The target was the WYL domain-containing protein from Brevibacillus laterosporus.

Target sequence: MDWLINSEQNGKNLVPFVVELTRDGTRQAKSILDLVRVVEERCDGTGWIDTRIPRTEIPFYAELVWNLGMEAMAKEPQELISYVREKIKKMAEHYQ

Starting nanobody, numbered sequentially along the chain: EVQLVESGGGLVQAGGSLRLSCVASGITISGRFLAWYRQPPGNERDWVATIVKGLPLYADSVKGRFTVSRDNAKNTLYLQMNSLEPEDTATYYCWDHRLGIWGQGTLVTVSS

Predicted complex (target, then binder):
Amino acid sequence: MDWLINSEQNGKNLVPFVVELTRDGTRQAKSILDLVRVVEERCDGTGWIDTRIPRTEIPFYAELVWNLGMEAMAKEPQELISYVREKIKKMAEHYQ
Amino acid sequence: EVQLVESGGGLVQAGGSLRLSCVASGITISGRFLAWYRQPPGNERDWVATIVKGLPLYADSVKGRFTVSRDNAKNTLYLQMNSLEPEDTATYYCWDHRLGIWGQGTLVTVSS
Repeated sequence: MDWLINSEQNGKNLVPFVVELTRDGTRQAKSILDLVRVVEERCDGTGWIDTRIPRTEIPFYAELVWNLGMEAMAKEPQELISYVREKIKKMAEHYQ
Repeated sequence: EVQLVESGGGLVQAGGSLRLSCVASGITISGRFLAWYRQPPGNERDWVATIVKGLPLYADSVKGRFTVSRDNAKNTLYLQMNSLEPEDTATYYCWDHRLGIWGQGTLVTVSS
């Protein structure tokens, strides 16, 4: 498969990426993602992300959300949420 | 003209190590959002590792074995791969998020 074709397909396979952030999550996410400017902030210091990402980047964004822990709550896409739920499930099994 | 050129791939026995390089030209990699992906034979391209603002992130399958880093003076992104397994066999690609460009890839073959 020609990877130039995949770059074109990535532009066509954008999915929503929606996250709610605590105050600490907003500060952390802004620092990490400042070059892409996707983090919005409320007056109370909490924040959110509401953008579109290529499907091929879902595992990266899922690991980023996982890294933020309780400071982030992903709302979309479902594939990303499923990734995070699998990690939670494995962690719970580990402590049984 | 912006180019990403991967190198360092080759044949290695399971348990071995390789270091991949991605040399950028036409851009400065400092502060950029760069990643490693891999495509196993007959499969889709999978995310491996990203370094963003000094934060390394890894796919679960490579955590503890692979280390992503960069050398701004050499304009180069690195992937140190240790404890290689046959499942790591793939063509490895460097990706720049902002420009949406890929390198041409470097083949890593891990024999059992």

Every gain, loss or lack of change described here, like every structure, was a computational estimate rather than a measurement.

The first mutant had tyrosine in place of Thr50, in the binder's CDR2, and it ranked far lower than the starting design, which served as the baseline. Thr50 had rested against the target's Phe60. The mutant could not be placed reliably on the target, so its contacts were unknown, but a phenol ring may have been too large for a space that suited threonine.

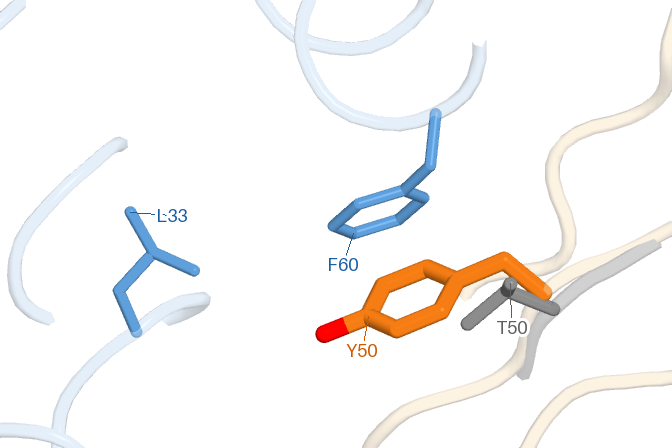
Tyrosine (orange) in place of Thr50 (gray), overlaid on the baseline pose, with target Leu33 and Phe60 in blue. Dashes in these pictures mark polar contacts in a single prediction; some don't hold up in repeat predictions, and the text doesn't count them.

With isoleucine in place of Arg98, in CDR3, predicted binding was much weaker. Arg98 had made no consistent contact with the target, and the mutant had no dependable pose. The substitution removed a positive charge and added a branched hydrophobic group, but the contacts did not explain the loss.

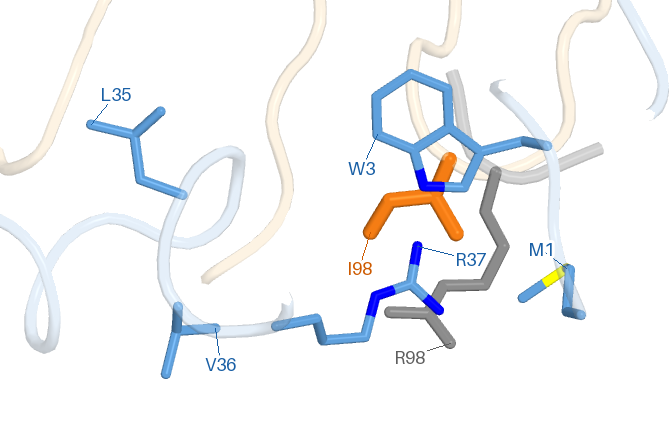
Isoleucine in place of Arg98, with target Trp3, Leu35, Val36 and Arg37.

Arginine in place of the neighbouring His97 scored far below the baseline. The histidine had touched target Val36 and hydrogen-bonded to target Glu57. Arginine can pair with glutamate in principle, yet no convincing complex emerged. Its long, flexible side chain was perhaps a poor replacement for a compact ring.

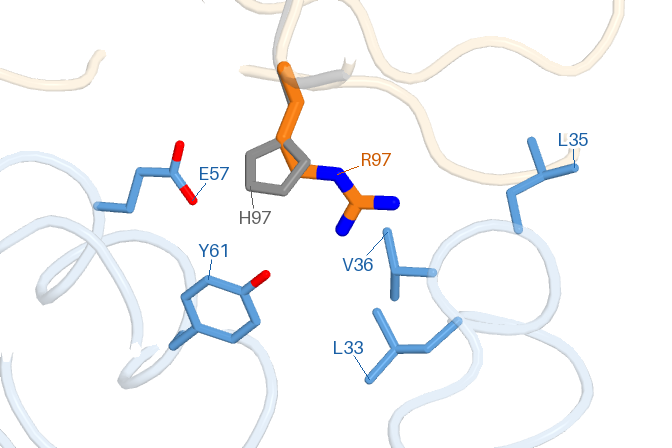
Arginine in place of His97, overlaid on the baseline pose, with target Val36, Glu57 and Tyr61.

Histidine in place of Tyr58, in CDR2, gave a much lower predicted affinity. Tyr58 had only grazed target Glu63, and the mutant's position on the target was uncertain. So slight a contact did not account for so large a drop.

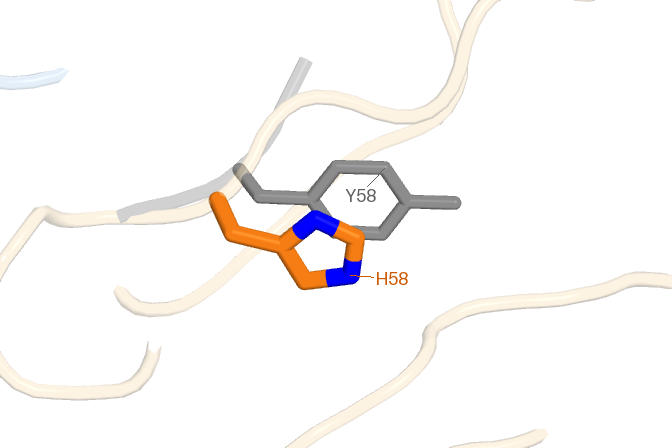
Histidine in place of Tyr58, with no target residue close enough to be drawn.

A mutant with threonine in place of Leu55, also in CDR2, ranked far lower. Leucine had made a hydrophobic contact with target Ile32, whereas the mutant had no well-defined binding mode. Being shorter and more polar, threonine probably could not cover that isoleucine as well.

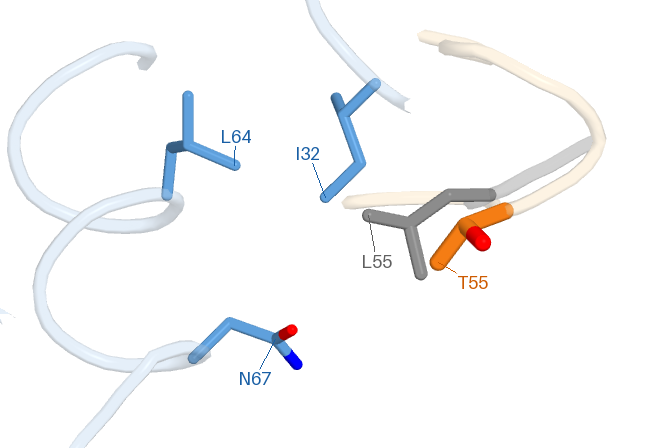
Threonine in place of Leu55, overlaid on the baseline pose, with target Ile32, Leu64 and Asn67.

Predicted binding was weaker with valine in place of Leu57. This CDR2 leucine had lain against Phe60 and Leu64, one turn apart on a target helix. No trustworthy pose was found for the mutant. Valine is still hydrophobic but is one carbon shorter and branches nearer the backbone, which suggested that reach and shape mattered here.

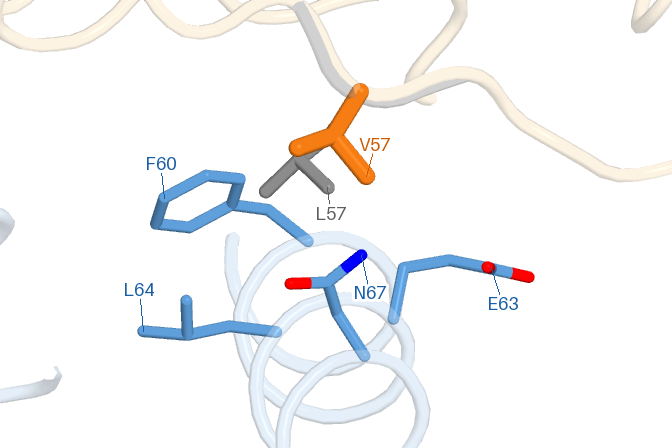
Valine in place of Leu57, overlaid on the baseline pose, with target Phe60, Glu63 and Leu64.

Lysine in place of the binder's Leu55 scored far below the baseline. Where leucine had met target Ile32, there was again no reliable arrangement to inspect. Lysine has the length that threonine lacks but ends in a charge, so the two results together pointed to a need for a nonpolar side chain.

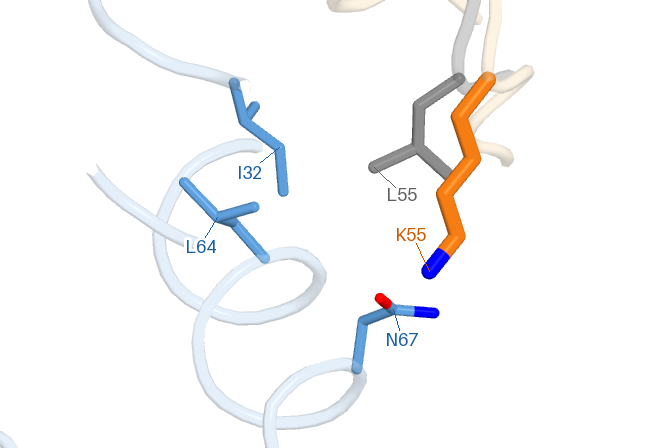
Lysine in place of Leu55, overlaid on the baseline pose, with target Ile32, Leu64 and Asn67.

Alanine in place of Phe33, in CDR1, lowered the predicted affinity. The phenyl ring had sat against target Val36 and Phe60, while alanine merely brushed target Leu33 and Asp34. The binder also moved, losing the salt bridge from its Lys53 to target Asp34 and the contact of its Leu55 with target Ile32. Bulk at position 33 seemed both to cover a hydrophobic patch and to help keep CDR2 seated.

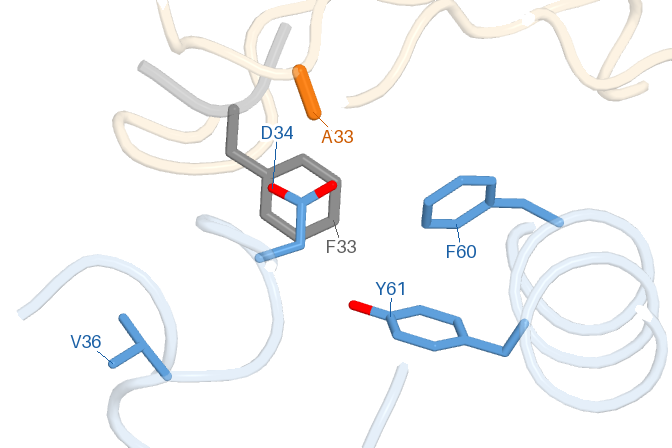
Alanine in place of Phe33, with target Asp34, Val36 and Phe60.

With tyrosine in place of Trp95, in CDR3, predicted binding was much stronger. Tryptophan had only skimmed target Ser7 and Glu57. In a shifted pose, tyrosine lay against Glu57 and hydrogen-bonded to it. A phenolic hydroxyl is a good donor to a carboxylate, and the smaller ring may also have let the surfaces fit more closely. This mutant replaced the starting design as the baseline.

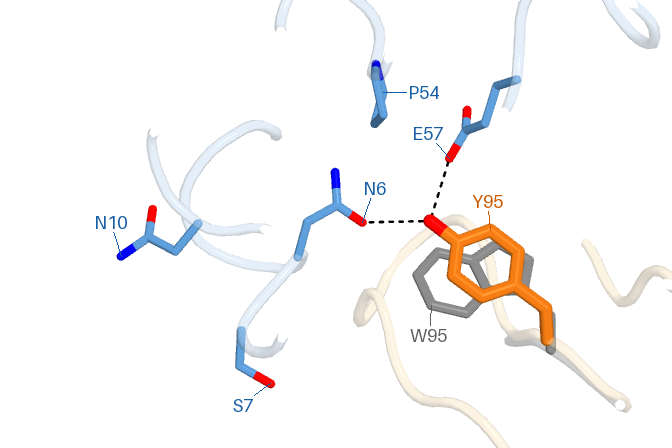
Tyrosine in place of Trp95, with target Ser7, Pro54 and Glu57.

Arginine in place of Gly100, further along CDR3, scored above that baseline. Glycine had made only a glancing contact with target Ile5, whereas arginine hydrogen-bonded to the backbone of target Arg52 and leaned on target Pro54. The pose shifted again, bringing binder Phe33 against target Ile32. Binder Tyr37 lost a hydrogen bond to the backbone of target Thr56, and binder Leu57 lost contact with target Asn67. The long side chain's new foothold apparently outweighed those losses, and Arg100 was carried forward with Tyr95.

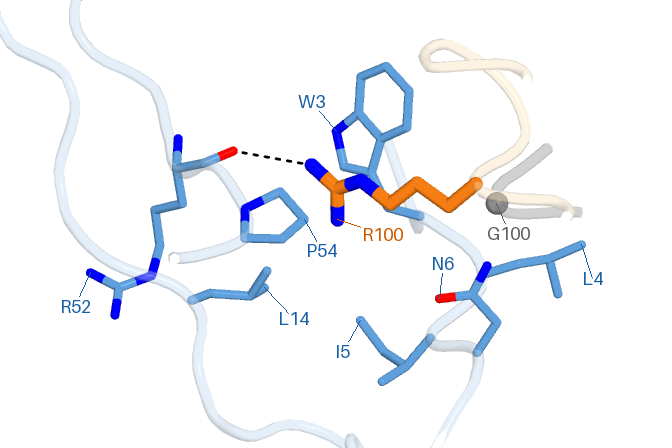
Arginine in place of Gly100, with target Ile5, Arg52 and Pro54.

The mutant with phenylalanine in place of His97 ranked higher and became the baseline. Histidine had been touching and hydrogen-bonding to target Glu57. Phenylalanine gave up the hydrogen bond but stayed against Glu57 and also reached target Phe60 and Tyr61. As the binder resettled, its Tyr37 regained the hydrogen bond to the backbone of target Thr56. Its Phe33 moved onto target Leu33 and Val36, giving up contacts with Ile32 and Asp34, including a backbone hydrogen bond to the latter. Joining the target's two aromatic rings was plausibly worth more than histidine's polar bond, although the rearrangement may have contributed.

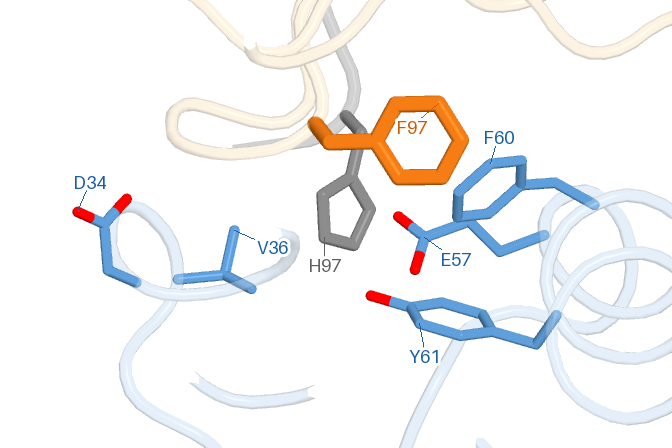
Phenylalanine in place of His97, with target Glu57, Phe60 and Tyr61.

Isoleucine in place of the binder's Phe33 left the predicted affinity essentially unchanged. It touched the same target residues as phenylalanine: Leu33, Val36 and Phe60. Taken with the earlier alanine mutant, this implied that the position needed hydrophobic bulk but not necessarily a ring. The baseline kept Phe33.

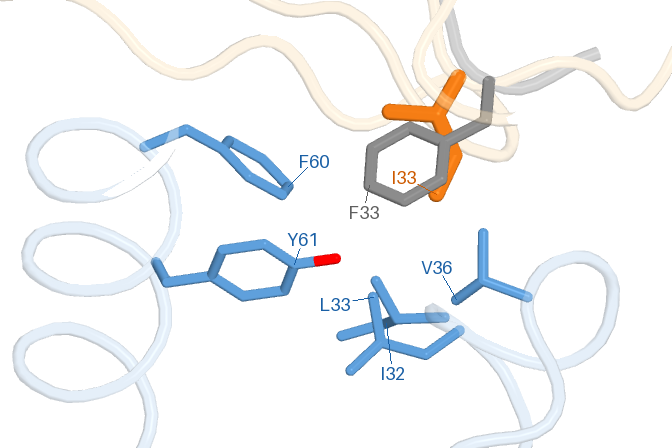
Isoleucine in place of Phe33, with target Leu33, Val36 and Phe60.

Tyrosine in place of Val52, in CDR2, made predicted binding much weaker. Valine had simply rested on target Ile32. Tyrosine kept that contact, extended to target Asp34 and Leu35, and hydrogen-bonded to Asp34, so the contacts alone did not explain the result. The large ring may have crowded the site, or taken water from the aspartate at a cost that the new bond did not repay.

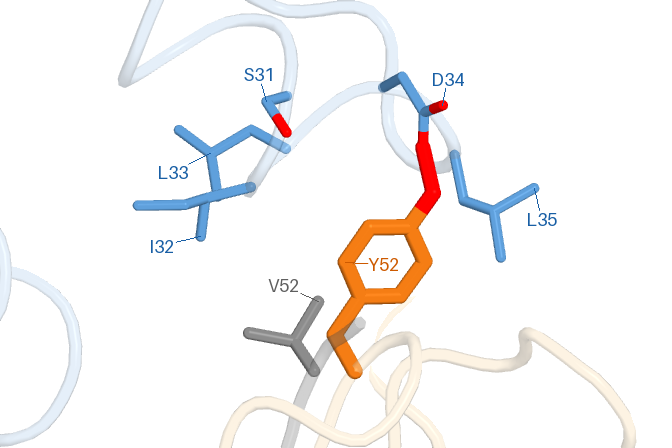
Tyrosine in place of Val52, with target Ile32, Asp34 and Leu35.

Predicted affinity was higher with threonine in place of Pro56, in CDR2. Neither residue made a lasting contact with the target, so no direct interaction accounted for the gain. Proline restricts the backbone, and replacing it might have let the flanking Leu55 and Leu57 sit more comfortably, though that was conjecture. Thr56 joined the baseline.

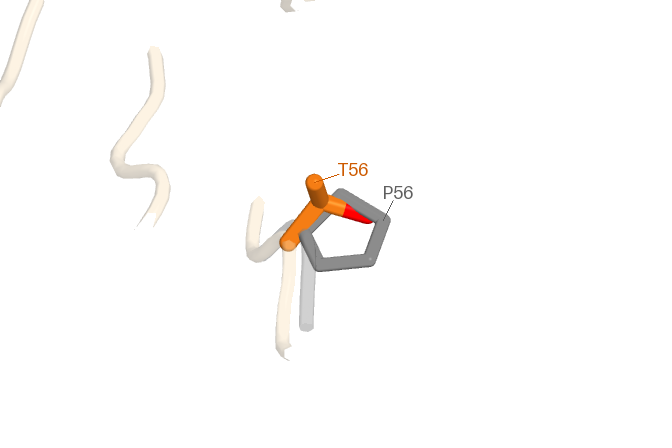
Threonine in place of Pro56, with no target residue close enough to be drawn.

Tyrosine in place of the binder's Phe33 scored below the updated baseline. Its ring stayed against target Leu33 and Val36 and added Leu35, but left Phe60. The tyrosine also hydrogen-bonded to target Asp34 and to the target backbone from Ile32 to Leu35. Elsewhere, binder Val52 reached target Phe60 and binder Arg98 reached target Leu35, while binder Phe97 lost target Tyr61. Satisfying the hydroxyl seemed to draw the ring toward polar partners at the expense of the aromatic cluster.

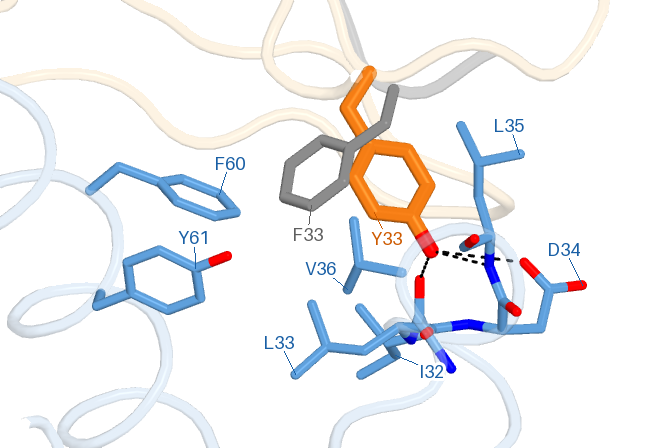
Tyrosine in place of Phe33, with target Ile32 through Val36, Phe60 and Tyr61.

With isoleucine in place of Phe97, in CDR3, the design ranked far lower. Phenylalanine had spanned target Glu57, Phe60 and Tyr61, and isoleucine retained only Phe60. The exchange that had been tolerated at position 33 was costly here, probably because a side chain branched so near the backbone could not match the ring's reach.

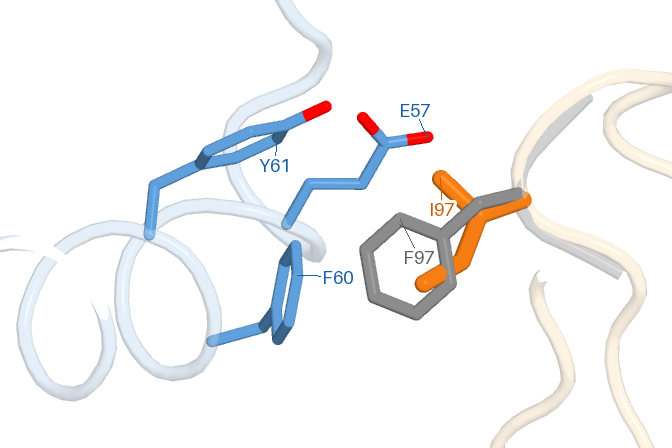
Isoleucine in place of Phe97, with target Glu57, Phe60 and Tyr61.

Arginine in place of the binder's Phe97 gave much weaker predicted binding. It touched target Val36 and Glu57 and formed a salt bridge with the latter, but no longer met Phe60 or Tyr61. Binder Arg100 lost the salt bridge it had by then formed with Glu57, binder Tyr95 no longer lay against that glutamate, and binder Tyr37 lost its hydrogen bond to the backbone of target Thr56. The new arginine appeared to compete for a partner that was already engaged. Since arginine had also ranked poorly here before Tyr95 and Arg100 were present, the missing ring was the likelier common cause.

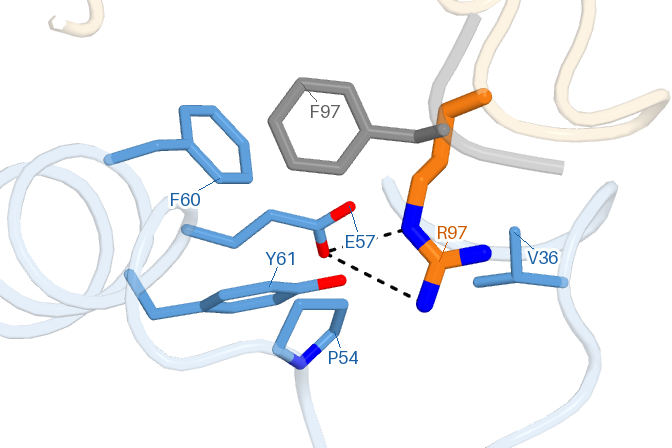
Arginine in place of Phe97, with target Val36, Glu57, Phe60 and Tyr61.

Leucine in place of the binder's Phe97 scored below the baseline, though by less than isoleucine had. It held on to target Glu57 and Phe60 but missed Tyr61, and a new contact between binder Arg98 and target Leu35 did not make up the difference. Branching further from the backbone, leucine presumably mimicked the ring's reach better than isoleucine, while still lacking its flat face.

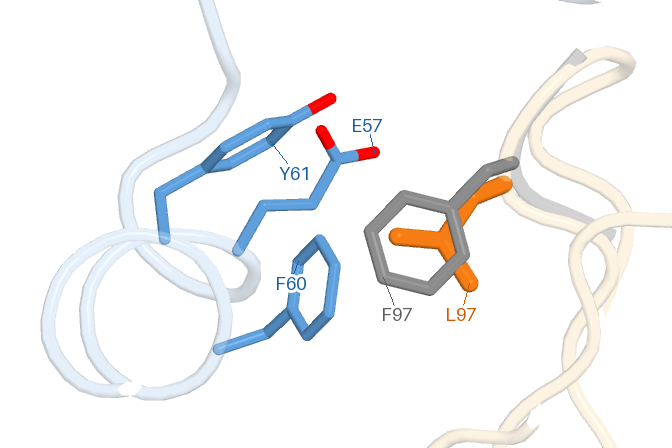
Leucine in place of Phe97, with target Glu57, Phe60 and Tyr61.

The best design carried threonine in place of Pro56, tyrosine in place of Trp95, phenylalanine in place of His97 and arginine in place of Gly100. It ranked far higher than the starting nanobody, and its interface was predicted with confidence.

Final sequence: EVQLVESGGGLVQAGGSLRLSCVASGITISGRFLAWYRQPPGNERDWVATIVKGLTLYADSVKGRFTVSRDNAKNTLYLQMNSLEPEDTATYYCYDFRLRIWGQGTLVTVSS

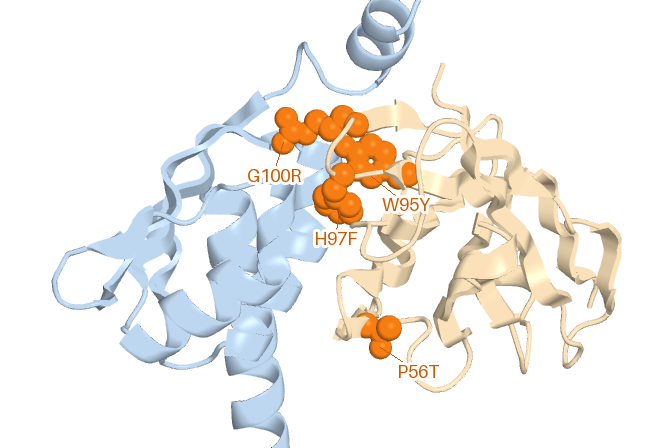
The whole final complex, with the target in pale blue, the binder in pale orange and the substituted side chains as orange spheres.

The predictions favored a binder that surrounded the target's Phe60 and covered the hydrophobic surface beside it. On the binder, that meant phenylalanine at 97 to reach target Tyr61, a bulky nonpolar residue such as phenylalanine or isoleucine at 33, leucines at 55 and 57, and compact side chains at 50 and 52. Around target Glu57, they favored a hydrogen-bonding tyrosine at 95 and an arginine at 100, which in the final model paired with the glutamate and lay against target Pro54. They also preferred threonine to proline at 56, and keeping Tyr58 and Arg98, for reasons the contacts did not reveal.

The rest of the modelled interface came from residues that were never varied. Binder Tyr37 met target Thr56, and binder Trp47 covered target Pro59, Phe60 and Glu63. Binder Lys53, Asp60 and Lys63 formed salt bridges with target Asp34, Lys87 and Glu63 respectively, although Asp60 and Lys63 each also sat near a like charge.

The predictions disfavored shortening the binder's side chains at 33 or 57, polar or charged residues at 55, arginine or aliphatic residues at 97, and tyrosine at 33, 50 or 52. At 33, 52 and 97, they preferred a well-fitted nonpolar side chain even to one that offered additional hydrogen bonds or a salt bridge.